# Mutating a minibinder against a peroxiredoxin

The target is a thioredoxin-dependent peroxiredoxin from the Terrabacteria group.

Target sequence: MARLEAGQVAPDFHVETTQGQVSLQDLLAKCDKGVVVYFYPRASTPGCTKEACDFRDSLPSLLGAGYQVIGISPDKTPALEKFRDKQGLAFPLGSDPEKTVLEAWGAWGEKKLYGKITRGVIRSTIVVGKDGHVMLAKYGVKATGHVARLRRDLGLD

Starting binder: GEELEEYYYDANPEEELEDMAMRGDPKFYDIMEDFLRRYPGARRIRRRMRRLLRSMRRTRDRREFRRDLREFLRLLRRYLRWLRRNQ

Backbone model:
């Protein structure tokens, strides 16, 4: 599936999360400005933990600025619940073990890693505006420092 | 010299590699063993890296595994700097 670009209508999703079933429309109904949808390879690994903790630390500010947050990975819900509990995460963690949402959002694909072609989750963040259109999309992001860069892109620092 | 290809899953391939190793993904060993085979220079550093891969594969001690992985990644950074200088 192709990567999303600013201006496109974001694909819908309905996923089981650590906070129950959540759809993109549920999150859009709750936001004043948009929804931050981020994709990560696997709960409880070092990079994914750093990224999630940075979102956790920014969550009050993001919510206050009108942004809801959801993180989505191929993990099953029990692993996500452990990750939530260990790291104190207050935003929903969505389970996509069939990779349906990952593929529809362009967050699953081929990559080269030290000369090998593999397929996997492409660490990504897409911000969907209240009107359902993509405001920005960042693919292949570095976990370290990502939330700070995202905040600048959203005009929040 | 063979083509040095560096294409990574996100903006930091070391993070992906570390995540792979920590979750026990066997692709970690396949990727690293193939990488070390493709670039035969710097024999001393490559031998040390191969010893660490064998140790990591063998160990059942989580602390020993993490220690070996940290040292392996440190050596990988040195090896990459060497490769860049010797292209």

Every structure and binding effect described here is computed rather than measured.

## The central helix and its neighbors

The starting binder serves as the template for A11->D/P13->W/D19->W. Its A11 rests on target V141 and K142, and P13 on target Y114. Binder D19 hydrogen-bonds to target T45 and the G47 backbone and forms a salt bridge with R123. Predicted affinity decreases, and the template stays. No reliable pose emerges, but tryptophan cannot reproduce the aspartate's charged network, a plausible cost.

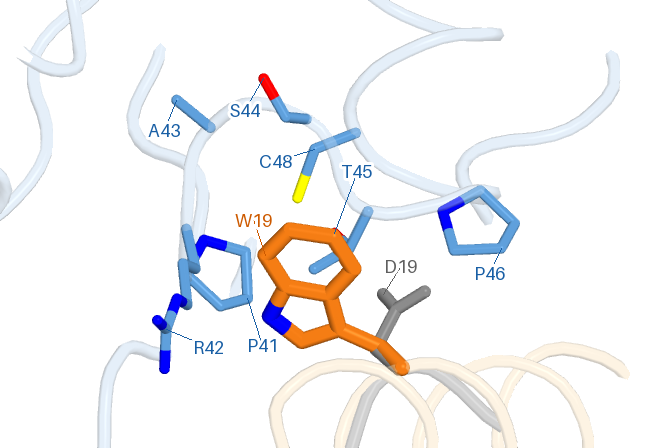
D19->W overlaid on the template pose, with the old side chain gray, the new one orange, and target residues including R42, T45 and P46 blue. Each close-up shows one of several predicted models, with close polar atoms joined by dashes; the discussion ignores those that don't recur across predictions.

In D30->K/I31->L/F35->W, binder D30 originally grazes target K116, I31 lies against target L113, Y114 and K116, and F35 meets Y114. When this variant is modeled, the complex is destabilized, so it is set aside. Its placement is uncertain; the mutations may disturb the fit around target Y114.

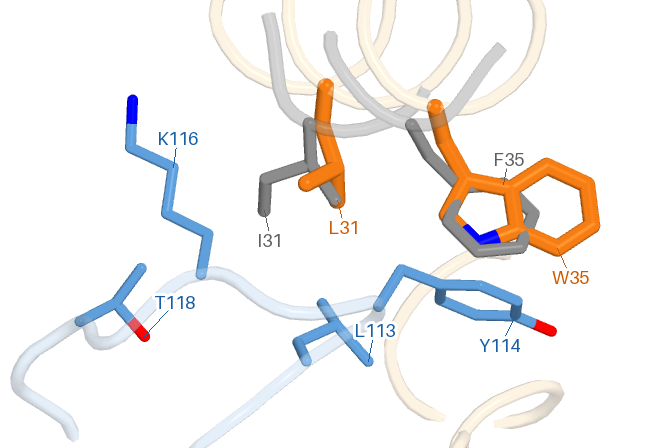
I31->L/F35->W beside target L113, Y114 and K116.

Y7->L/Y9->D/M22->E replaces binder Y7, which brushes target K112 through Y114, along with Y9 and M22, which touch target K111 and P46 respectively. For predicted binding, the variant is about neutral, and the template is retained. Binder L7 gains backbone hydrogen bonds with target Y114 and G115, D9 does likewise with target K112, and E22 touches target T45 and P46. Why these additions bring no gain is unclear.

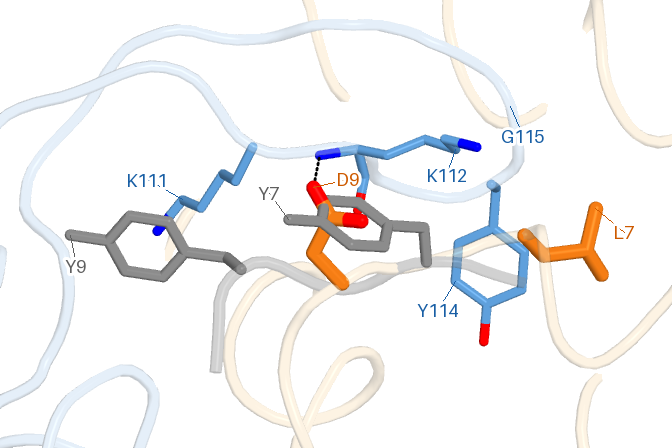
Y7->L/Y9->D near target K111, K112, Y114 and G115, with the template overlaid on the new pose.

P13->L/E15->Y/L80->Y alters two binder contacts with target Y114, P13 and L80, plus E15, which hydrogen-bonds to the target's A143 and T144 backbone and T144 side chain. Predicted affinity falls sharply relative to the template, which stays. There is no dependable pose, but losing a carboxylate suited to that loop's hydrogen-bond donors probably contributes.

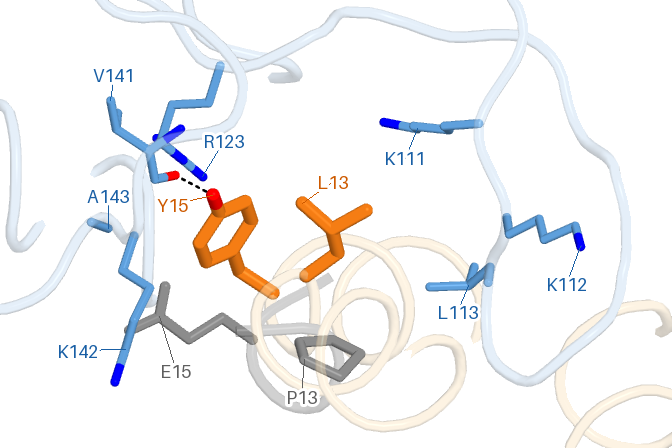
P13->L/E15->Y with target L113, R123, K142 and A143.

With E16->F/L17->F/D30->P, the binder gives up E16, which pairs with target K111 and touches L113; L17, which meets target Y114; and D30, beside target K116. The modeled complex is strongly destabilized, and the variant is dropped. Its geometry is unresolved. Possible causes include the missing salt bridge, crowding and a proline within a helix.

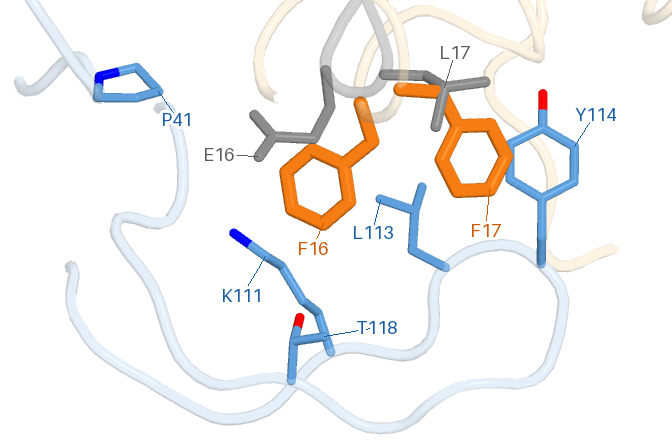
E16->F/L17->F overlaid on the template pose near target K111, L113 and Y114.

E5->S/E15->T/D19->T changes binder E5, which has no steady contact, and the acids that engage target T144 and R123. For binding, this is predicted to be highly detrimental, so the template stands. No clear pose results. Threonine is short and uncharged, and probably cannot sustain either polar network.

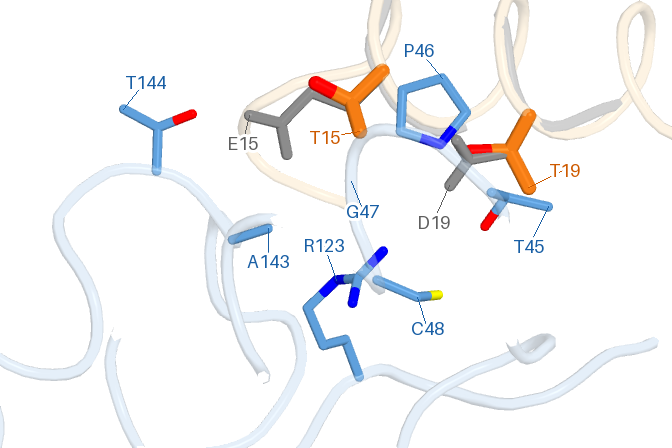
E15->T/D19->T overlaid on the template pose near target T45, G47, R123 and T144.

## The binder's first loop and outlying positions

Y7->F/Y9->P/N12->Y involves binder Y7, lightly touching the target hairpin around Y114, and loop residues Y9 and N12, against target K111 and K142. Computed affinity decreases, and the variant is not kept. Without a trustworthy pose, one can only suggest that proline constrains the loop or tyrosine fits poorly at position 12.

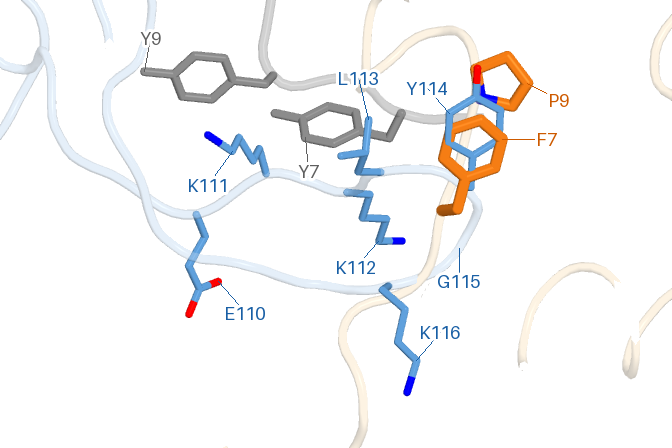
Y7->F/Y9->P overlaid on the template pose along target E110 through K116.

In E5->R/N12->V/F35->L, binder E5 starts without a stable partner, N12 touches target K142, and F35 touches target Y114. Modeling shows a greatly destabilized complex, leaving the template in place. The binding mode is uncertain; losing either the polar amide or the aromatic ring could matter.

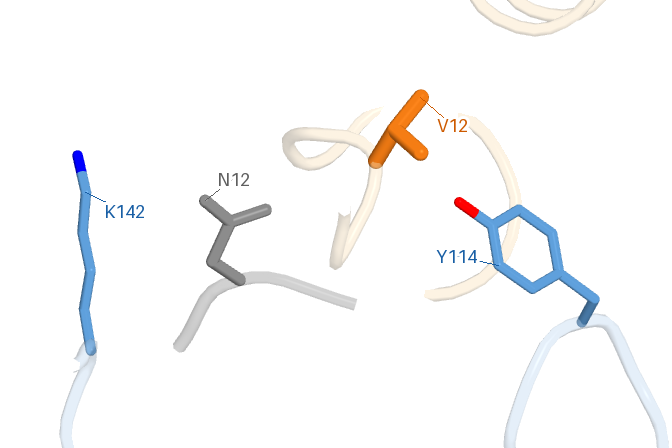
N12->V overlaid on the template pose with target Y114 and K142.

Y9->E/D10->Y/Y39->N replaces binder Y9, against target K111; D10, skimming target G140 and V141; and Y39, which lacks a lasting contact. The predicted effect on binding is roughly neutral, so the template remains. Binder Y10 hydrogen-bonds to target K111 and the V121 backbone, while E9 makes little contact and M20 leaves target L113. Gains and losses may cancel.

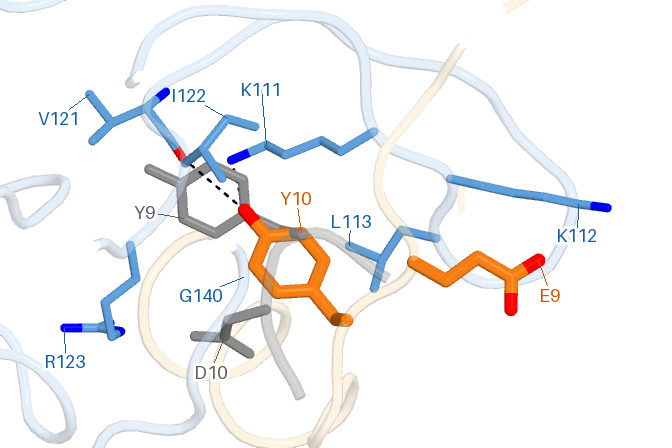
Y9->E/D10->Y near target K111, K112, V121 and G140.

D10->M/A11->Q/D30->W changes binder D10 and A11, beside target G140 through K142, and D30, just reaching target K116. Predicted affinity drops, and the mutations are discarded. No pose is firm enough to explain why, though the larger side chains may be hard to accommodate.

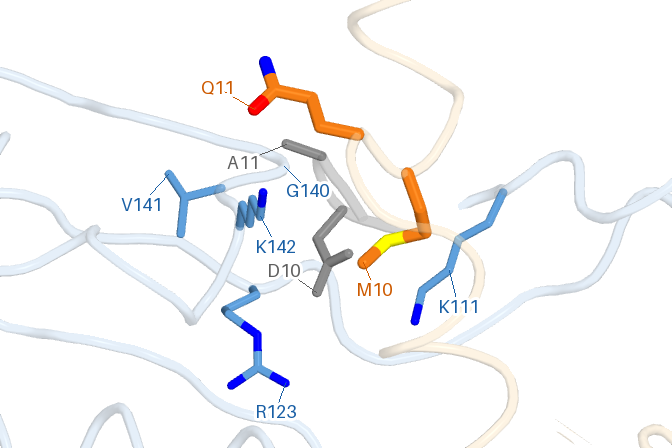
D10->M/A11->Q near target G140, V141 and K142.

## The helices facing target R42 and Y114

In P13->A/R23->A/E33->D, binder P13 initially contacts target Y114, R23 lies against the similarly charged target R42, and E33 has no steady partner. The modeled complex is strongly stabilized, and this variant becomes the template. Both alanines keep their predecessors' packing partners. Binder N12 gains hydrogen bonds to the target backbone at G140 and K142, although binder Y9 and D34 lose contacts. Relief of charge repulsion is a likely contributor, and removing proline may let the adjoining loop settle, but neither mutation is tested alone.

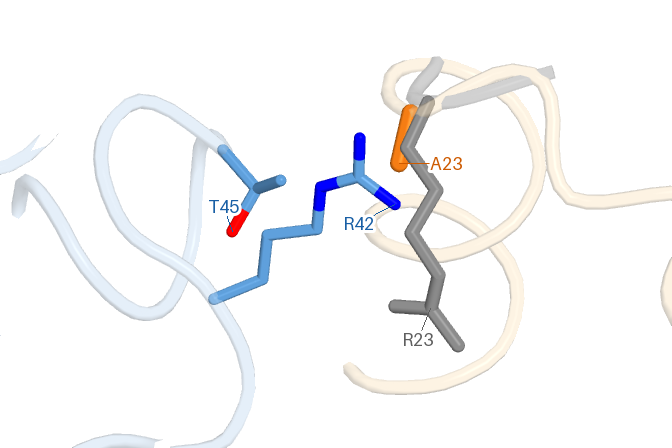
R23->A beside target R42 and T45.

Y7->M/I31->F/L76->F acts on binder Y7, now against target G115; I31, on target L113, Y114 and K116; and L76, on Y114. For predicted binding, it is severely detrimental, and the template is unchanged. The phenylalanines keep the same partners, but binder M32 loses target Y114, and binder K27 loses hydrogen bonds to target T118 and R119. Extra bulk may displace these neighbors, outweighing a new salt bridge from binder D25 to target R42.

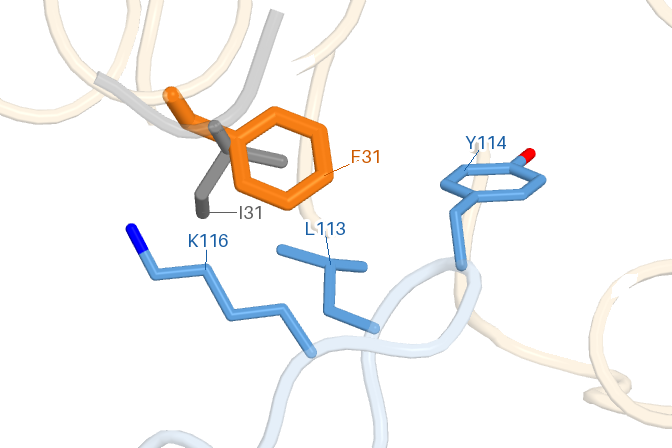
I31->F with target L113, Y114 and K116.

D30->Y/I31->D/M32->L alters the binder stretch facing target L113, Y114 and K116, where D30 makes only glancing contact. Computed affinity decreases steeply, so the template holds. The pose is undetermined, but placing a charge against the hairpin's nonpolar surface is probably costly.

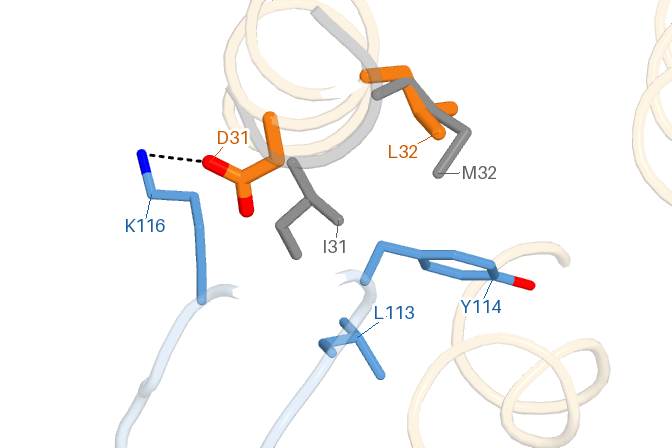
I31->D/M32->L with target L113, Y114 and K116.

E15->S/A23->D/F35->V replaces binder E15, bonded to target A143 and T144; A23, on target R42; and F35, on target Y114. In the model, the complex is heavily destabilized, and the variant is left behind. No convincing pose appears. An aspartate might complement target R42, but shortening the other two side chains could overwhelm any benefit.

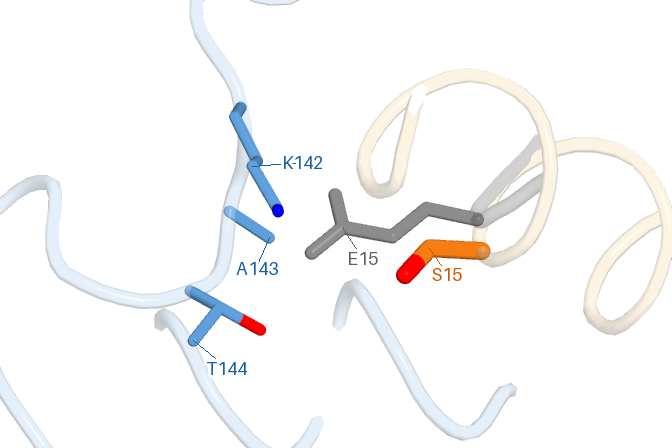
E15->S overlaid on the template pose near target K142, A143 and T144.

In L17->V/S55->A/L80->V, binder L17 starts against target Y114, L80 now only grazes it, and S55 has no regular target contact. The variant is predicted to be beneficial for binding and becomes the template. Binder V17 touches both target L113 and Y114, while V80 stays marginal, A55 makes no steady contact, and Y7 leaves target G115. Valine may fit the hairpin better, and alanine may steady its own helix; their contributions cannot be separated.

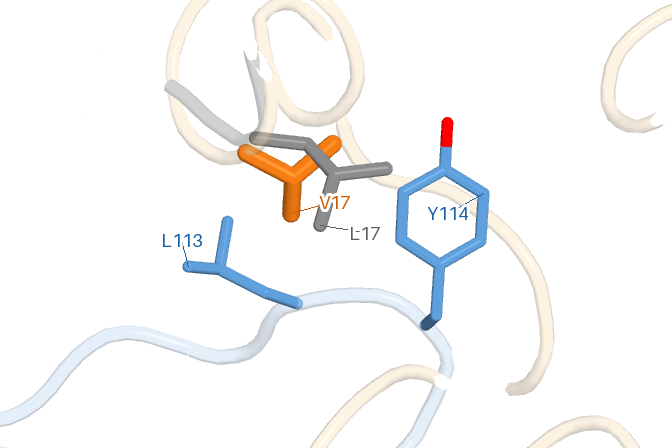
L17->V beside target L113 and Y114.

## The whole interface

The best design carries P13->A/L17->V/R23->A/E33->D/S55->A/L80->V. It is predicted to bind far better than the starting binder, with a confidently modeled interface.

Final binder: GEELEEYYYDANAEEEVEDMAMAGDPKFYDIMDDFLRRYPGARRIRRRMRRLLRAMRRTRDRREFRRDLREFLRLLRRYVRWLRRNQ

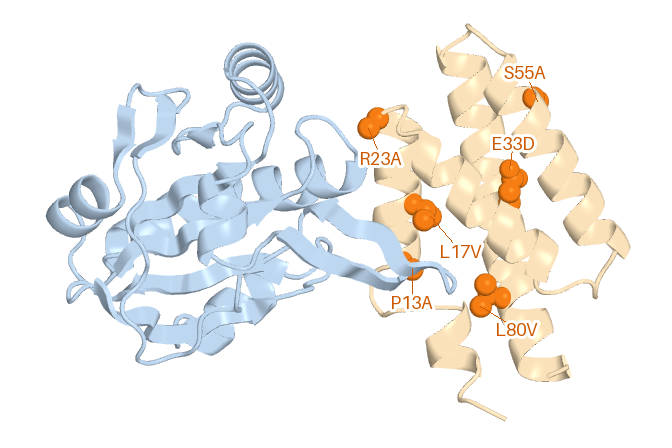
The final complex, with the target pale blue, the binder pale orange and side chains that differ from the start as orange spheres.

The predictions favor keeping three binder acids: E15 for the target's A143–T144 loop, E16 for target K111, and D19 for target T45, G47 and R123. Every variant replacing one fares worse, though always alongside other mutations.

They also favor a close nonpolar fit around target L113 and Y114, supplied by binder A13, V17, M20, I31, M32, F35 and L76, and a small, neutral residue at binder position 23 opposite target R42. Binder position 9 appears more tolerant, accepting either acid. The combined mutations argue against aromatic bulk at binder positions 13, 17 and 31, a charge at 31, replacement of F35, and a positive charge facing target R42.